Target, head decoration protein: MAMQEKYTTGVDNLFAANQMMPVVTDVITVPAGESAMKRGTLVASTGKAVTAAADVYGVLAEDVDATKASVATVVYLTGEFNEKAMAVGTPTTGTLSVSDCKTSARKIGIFIKSNQE

Starting nanobody, numbered sequentially along the chain: EVQLVESGGGLVQPGGSLRLSCAASGFPFQLYFMSWVRQAPGKGLEWIGRILVPEYTKYNPSLESLVTISRDNSKNTLYLQMNSLRAEDTATYYCARDTGRSDPGNYYFDYWGQGTTVTVSS

All structures here are computed, and the binding outcomes are predictions drawn from them rather than measurements.

## Round 1: N106Y and F109G

In the binder's CDR3, Asn106 grazes target Lys6 and Phe109 rests on target Tyr7. Carrying N106Y and F109G, the binder is predicted to bind better, and it becomes the parent sequence. Both new residues lightly touch target Tyr7. The pose shifts, and binder Tyr32 and Ser102 gain contacts with target Asp12 and Asp63 respectively, so the benefit may come from repositioning.

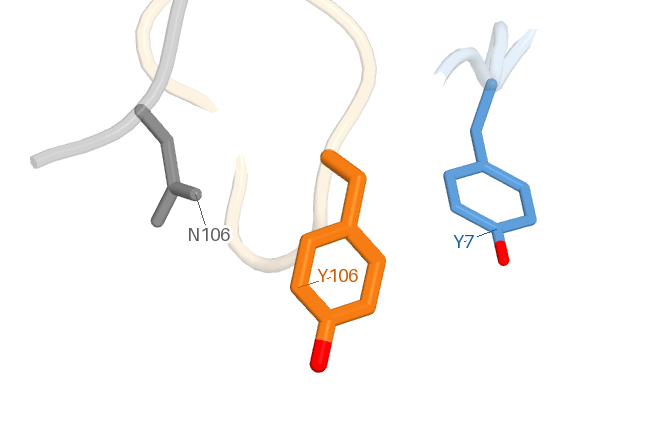
N106Y near target Tyr7, with the old binder laid onto the new pose (old side chain gray, new orange, target blue). These views use one predicted model apiece and draw its polar contacts as dashes; the text goes by what most predictions agree on, which may be fewer bonds.

## Round 2: Y56N and G100K

Binder Tyr56 in CDR2 covers target Val27, Thr73 and Val74 and hydrogen-bonds to Glu62 and the Ala72 backbone. CDR3 Gly100 bonds backbone to backbone with target Asp63. With Y56N and G100K introduced, predicted affinity falls sharply. Asn56 keeps only the Val74 contact and Lys100 loses the backbone bond, so either could be responsible.

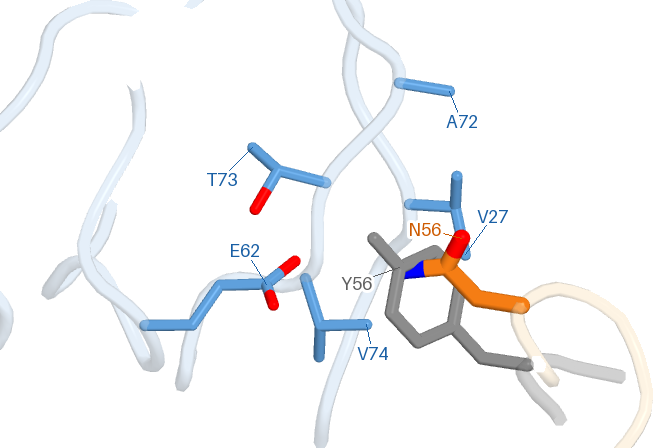
Y56N beside target Val27, Glu62 and Ala72 to Val74.

## Round 3: Y32A and Y107F

CDR1 Tyr32 lies against target Asp12 and Phe15, and CDR3 Tyr107 against target Tyr7. With Y32A and Y107F in place, the modelled target is engaged about as well as by the parent sequence, which is retained. Both positions lose steady contact as the pose shifts, suggesting that these contacts are dispensable in this background.

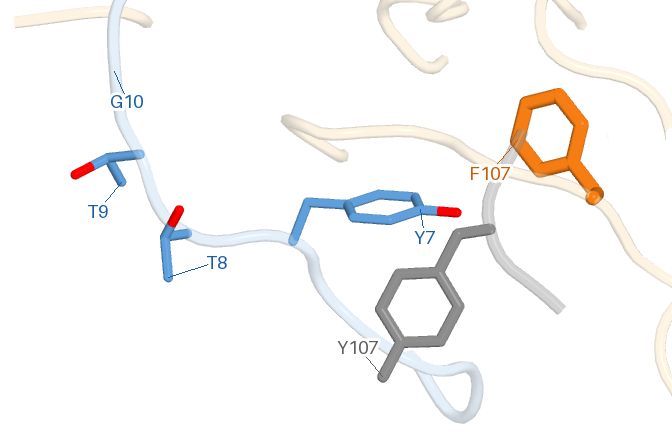
Y107F beside target Tyr7 to Gly10.

## Round 4: K58R and G100Y

CDR2 Lys58 forms a salt bridge with target Glu62, while binder Gly100 bonds to target Asp63. According to the model, K58R with G100Y likely diminishes binding greatly. Arg58 keeps the bridge and adds a bond to the target's Ala72 backbone. Tyr100 loses its backbone bond, as does binder Thr99 with target Arg39, making G100Y the likelier cause.

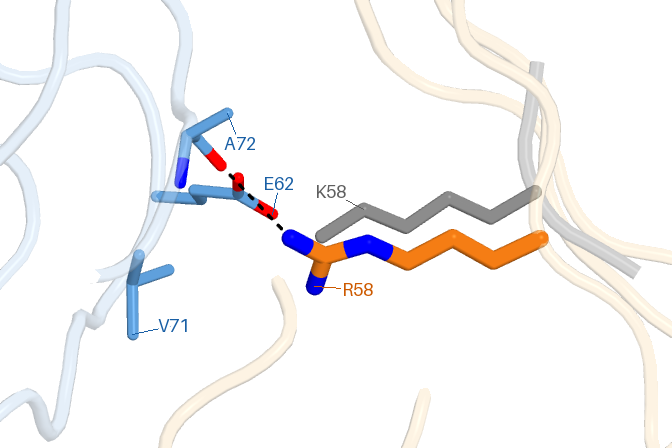
K58R near target Glu62, Val71 and Ala72.

## Round 5: L31I and V53I

CDR1 Leu31 contacts target Phe15, Gln19 and Val23, and CDR2 Val53 brushes target Thr25. Following L31I and V53I, predicted binding is enhanced, and both join the parent sequence. Ile31 keeps the Phe15 and Val23 contacts and a backbone bond to target Tyr76, while Ile53 just reaches target Val27. A better hydrophobic fit is plausible, though the contacts show little gain.

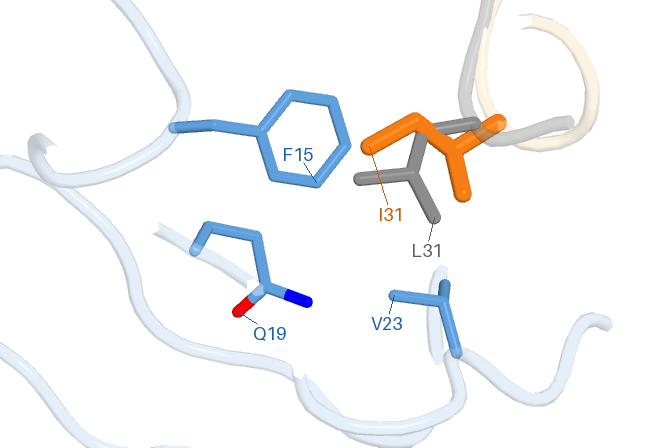
L31I beside target Phe15, Gln19 and Val23.

## Round 6: I53M and R101K

Binder Ile53 skims target Thr25 and Val27, and CDR3 Arg101 leans on target Asp63. When I53M and R101K are tried, modelled binding drops. Met53 only brushes Thr25, while Lys101 forms a salt bridge with target Asp12. Losses elsewhere, including binder Lys58's bridge to target Glu62, may outweigh that gain.

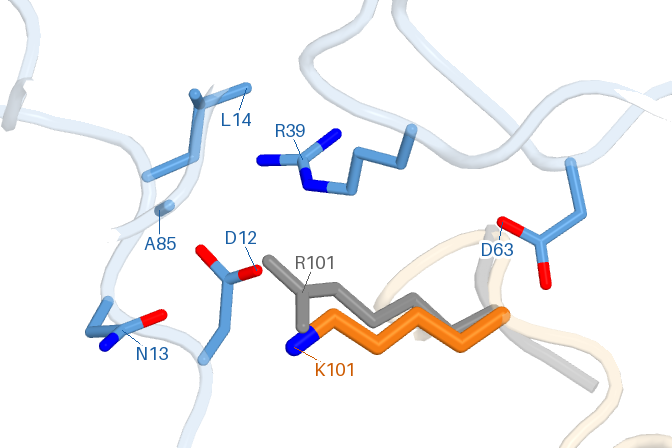
R101K among target Asp12, Arg39 and Asp63.

## Round 7: F33R and G105Y

CDR1 Phe33 sits on target Ala61, Glu62 and Val74, and CDR3 Gly105 grazes target Thr8 and Thr9. Carrying F33R and G105Y, the binder is predicted to bind far worse than the parent sequence. No reliable pose emerges. Despite the nearby glutamate, a charged arginine may be a poor replacement for aromatic packing.

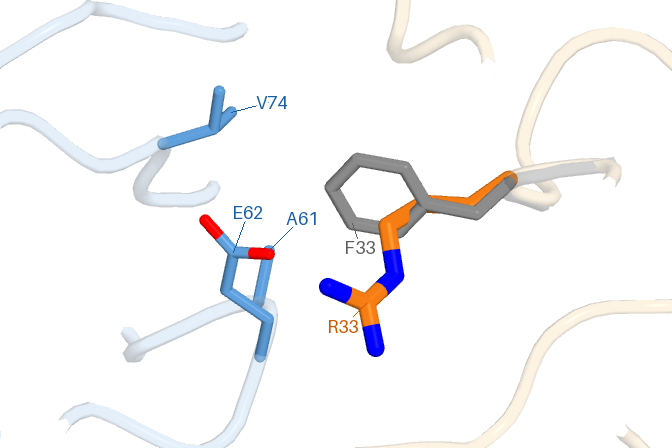
F33R laid onto the earlier pose, near target Ala61, Glu62 and Val74.

## Round 8: Y32Q and Y111W

Binder Tyr32 contacts target Phe15, and CDR3 Tyr111 contacts target Val11. With Y32Q and Y111W introduced, computed affinity falls steeply. The pose shifts, both contacts vanish, and binder Ile31 loses its bond to target Tyr76. Since alanine is tolerated at position 32 in round 3, the bulkier Trp111 may be the problem.

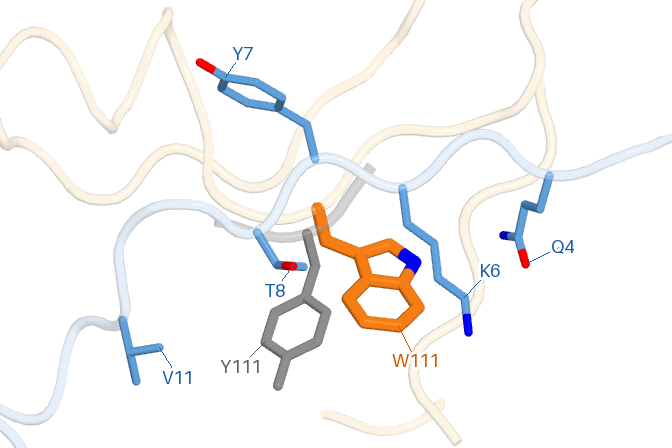
Y111W near target Gln4, Tyr7 and Val11.

## Round 9: Y32L and T99Q

Binder Tyr32 meets target Phe15, while CDR3 Thr99 touches target Asp12 and bonds through its backbone to Arg39. With Y32L and T99Q in place, predicted engagement is far worse. Gln99 keeps its contacts and adds target Val11, but Leu32 leaves Phe15 as the pose moves. These changes do not explain so large a loss.

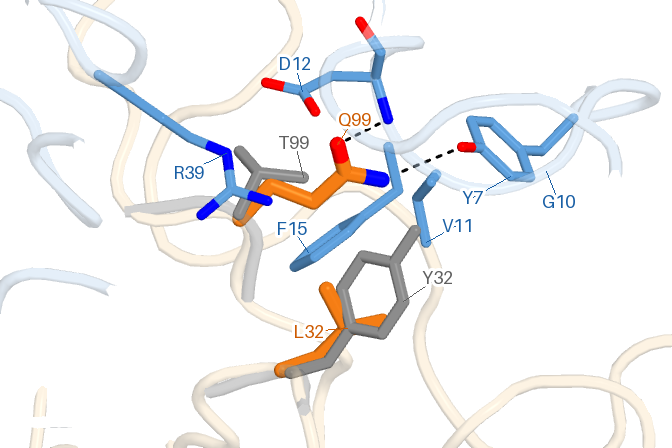
T99Q and Y32L near target Val11, Asp12, Phe15 and Arg39.

## Round 10: Y32K and D110I

Binder Tyr32 rests on target Phe15, while CDR3 Asp110 touches target Val11 and bonds to the Asp12 backbone. The model says Y32K with D110I likely weakens binding greatly. Lys32 only grazes target Asp12, and Ile110, whose side chain cannot hydrogen-bond, moves to target Thr8. The shifted pose also sheds contacts with target Tyr7 and Tyr76, which may account for the cost.

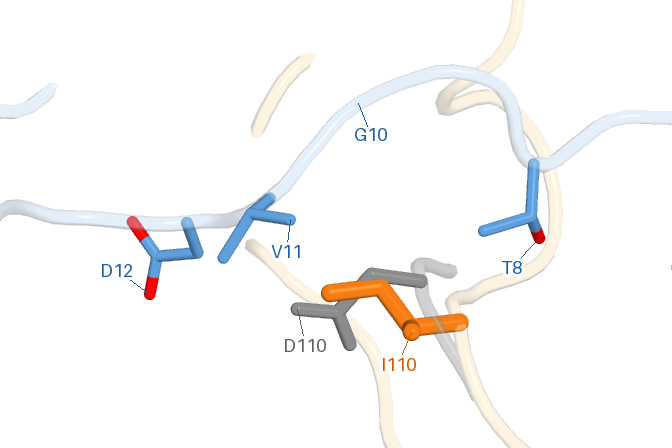
D110I near target Thr8, Val11 and Asp12.

## Round 11: F33W and Y56E

Binder Phe33 and Tyr56 both lie against target Glu62 and Val74. Following F33W and Y56E, predicted binding is greatly reduced, with no dependable pose. Glu56 could repel target Glu62, and Trp33 could crowd the site.

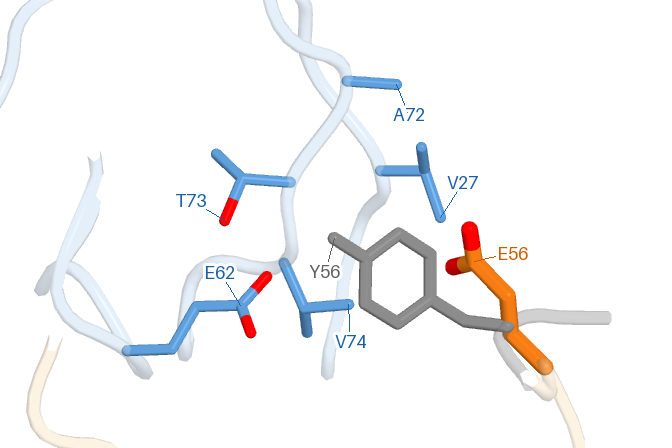
Y56E laid onto the earlier pose, near target Val27, Glu62 and Val74.

## Round 12: Q30E and D103T

CDR1 Gln30 has no stable contact. CDR3 Asp103 forms a salt bridge with target Lys38 but also lies close to target Asp63. When Q30E and D103T are tried, modelled binding rises, and both enter the parent sequence. Neither new residue holds a contact, so relief of repulsion from Asp63 may outweigh the lost bridge, although neither substitution is tested alone.

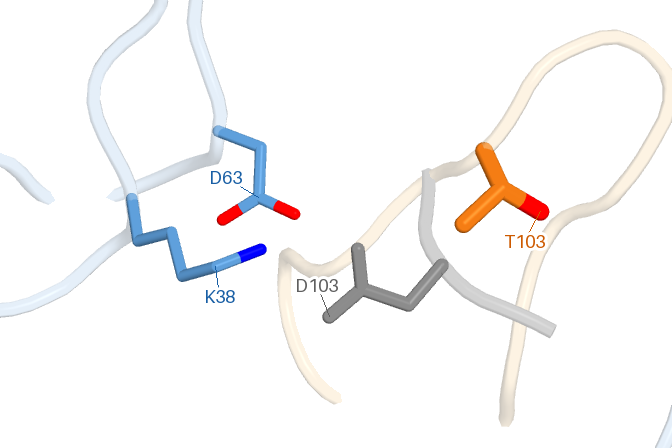
D103T near target Lys38 and Asp63.

## Round 13: S35N and Y107F

CDR1 Ser35 now touches target Tyr7, while binder Tyr107 contacts target Glu5 and Tyr7 and pairs its backbone with Lys6 and Thr8. Carrying S35N and Y107F, the binder is expected to bind far worse. Asn35 loses contact, Phe107 keeps only Tyr7, and framework Val37 and Trp47 release that ring. Y107F is tolerated in round 3, so either Asn35 or the changed background probably matters.

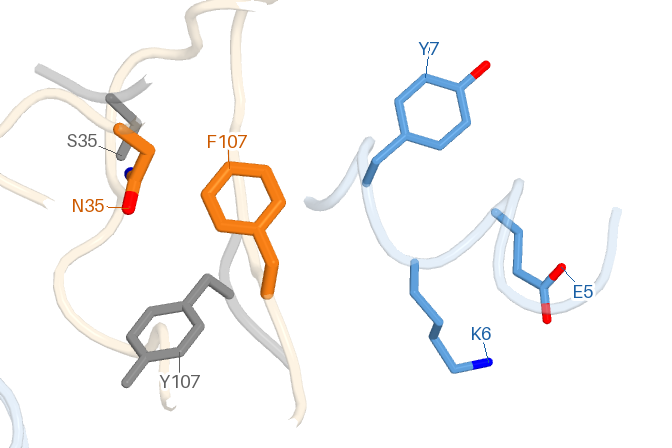
Y107F and S35N beside target Glu5, Lys6 and Tyr7.

## Round 14: D98V and Y108A

In CDR3, Asp98 and the Tyr108 backbone hydrogen-bond to target Tyr7, and Tyr108 covers target Thr8 and Gly10. With D98V and Y108A introduced, predicted affinity falls heavily. Val98 has no steady contact, Ala108 has only faint ones, and the pose shifts. Removing a polar group and a ring together probably loosens the hold on the target's N-terminal segment.

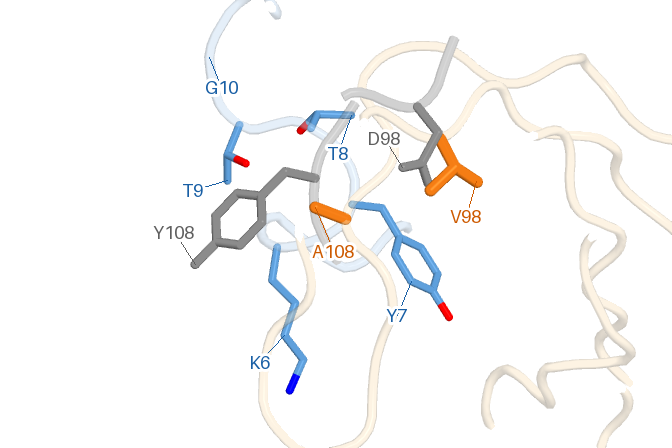
Y108A and D98V along target Lys6 to Gly10.

## Round 15: I31W and Y106W

Binder Ile31 sits against target Phe15 and Val23, and binder Tyr106 against target Lys6. With I31W and Y106W in place, the modelled target is engaged less well. Trp31 adds target Gln19, and Trp106 adds target Tyr7 and Thr8. However, binder Asp98 loses its bond to Tyr7, so the extra bulk may disturb the existing fit.

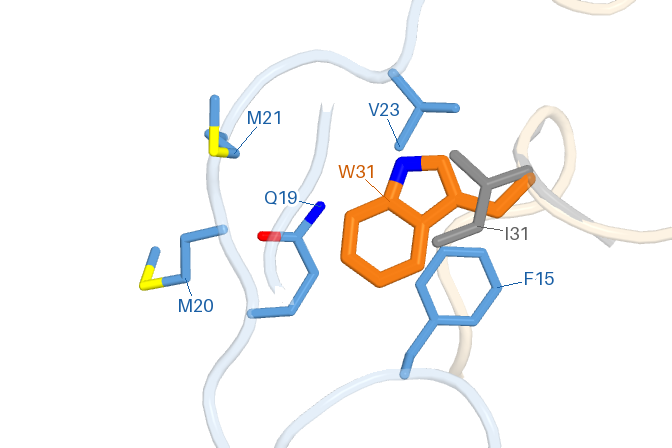
I31W beside target Phe15, Gln19 and Val23.

## Round 16: I31L and D110G

Binder Ile31 contacts target Phe15 and Val23, while binder Asp110 now sits near the like-charged target Asp12. By the model's account, I31L with D110G likely diminishes binding severely. Leu31 preserves the contacts, but Gly110 has none, and the shifted binder loses contacts with target Glu5 and Tyr7. Glycine may make CDR3 too flexible, outweighing any relief of repulsion.

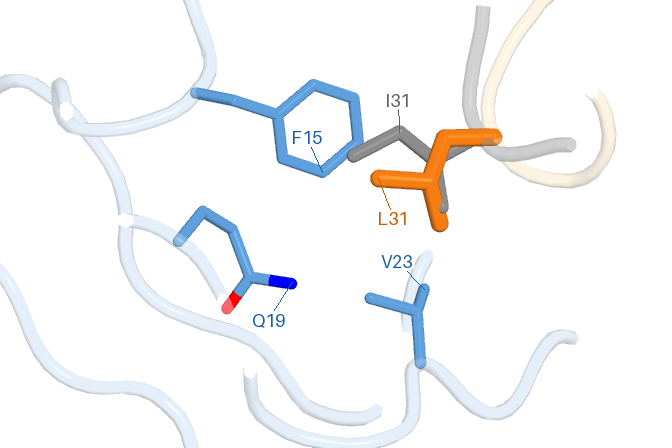
I31L beside target Phe15, Gln19 and Val23.

## Round 17: S102N and G109D

In CDR3, the Ser102 backbone bonds to target Asp63, and the Gly109 backbone to target Tyr7, Thr8 and Gly10. Following S102N and G109D, computed binding is much reduced. All these bonds disappear as the pose shifts. Such close backbone pairing may leave little room for a side chain at position 109.

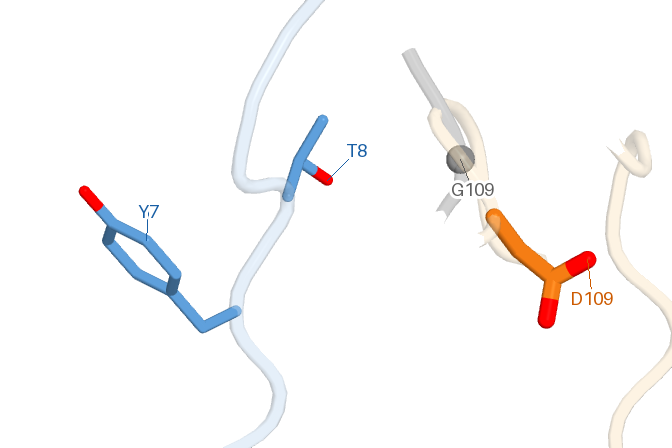
G109D beside target Tyr7 and Thr8.

## Round 18: I31T and F33R

Binder Ile31 rests on target Phe15 and Val23, and binder Phe33 on target Ala61 and Glu62. When I31T and F33R are tried, modelled binding drops sharply. As in round 7, the binder cannot be placed reliably. This casts suspicion on the shared F33R, though the smaller, polar Thr31 could also weaken packing.

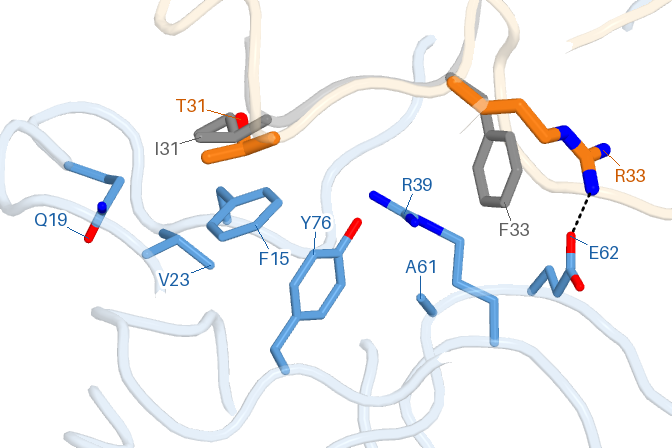
I31T and F33R near target Phe15, Val23, Ala61 and Glu62.

## Round 19: K58R and G100L

Binder Lys58 pairs with target Glu62, and binder Gly100 with the backbone of target Asp63. Carrying K58R and G100L, the binder is predicted to bind far worse, and its pose is uncertain. Lysine, tyrosine and leucine at position 100 all accompany large losses, suggesting that the loop needs glycine's small size or backbone freedom.

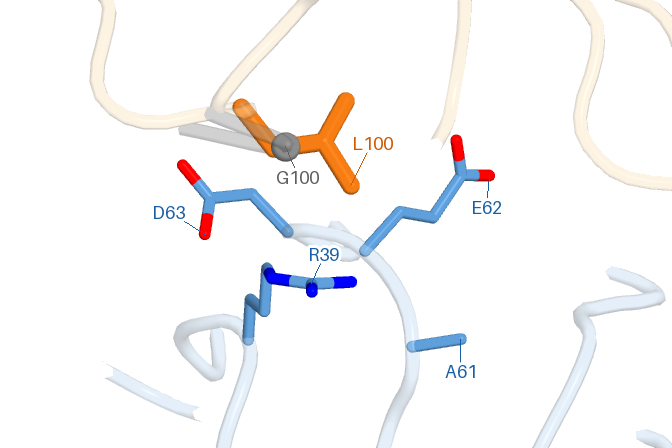
G100L near target Arg39 and Ala61 to Asp63.

## The best design

The round 12 design is the best, and is predicted to bind far better than the start. It carries Q30E, L31I, V53I, D103T, N106Y and F109G.

Final sequence: EVQLVESGGGLVQPGGSLRLSCAASGFPFEIYFMSWVRQAPGKGLEWIGRILIPEYTKYNPSLESLVTISRDNSKNTLYLQMNSLRAEDTATYYCARDTGRSTPGYYYGDYWGQGTTVTVSS

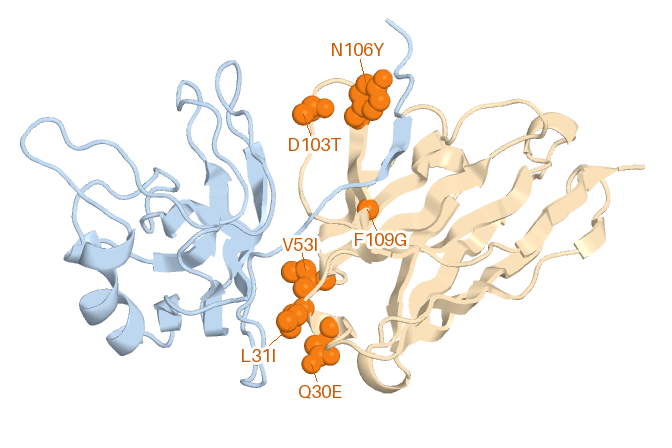
The final complex, with the target pale blue, the binder pale orange and the substituted side chains as orange spheres.

## What the predictions favor

Because substitutions come in pairs, preferences at single positions are inferences. The predictions favor a binder that holds the target's Glu5 to Gly10 segment through the CDR3 backbone, with Tyr107, Tyr108 and glycine at 109. Binder Ser35, Val37, Leu45, Trp47 and Trp112 surround target Tyr7, and binder Asp98 hydrogen-bonds to it.

Around target Glu62 and Val74, they favor the binder's aromatic Phe33 and Tyr56, with positive Arg50 and Lys58 meeting the glutamate. Beside target Asp63, they favor glycine at binder position 100 and probably a neutral residue at 103. Target Phe15 and Val23 suit a medium-sized hydrophobic residue such as binder Ile31.

The predictions argue against arginine at binder position 33, losing the ring at 56, adding side chains at 100 or 109, and replacing Asp110. Extra packing or a new salt bridge does not appear to pay when it displaces existing bonds.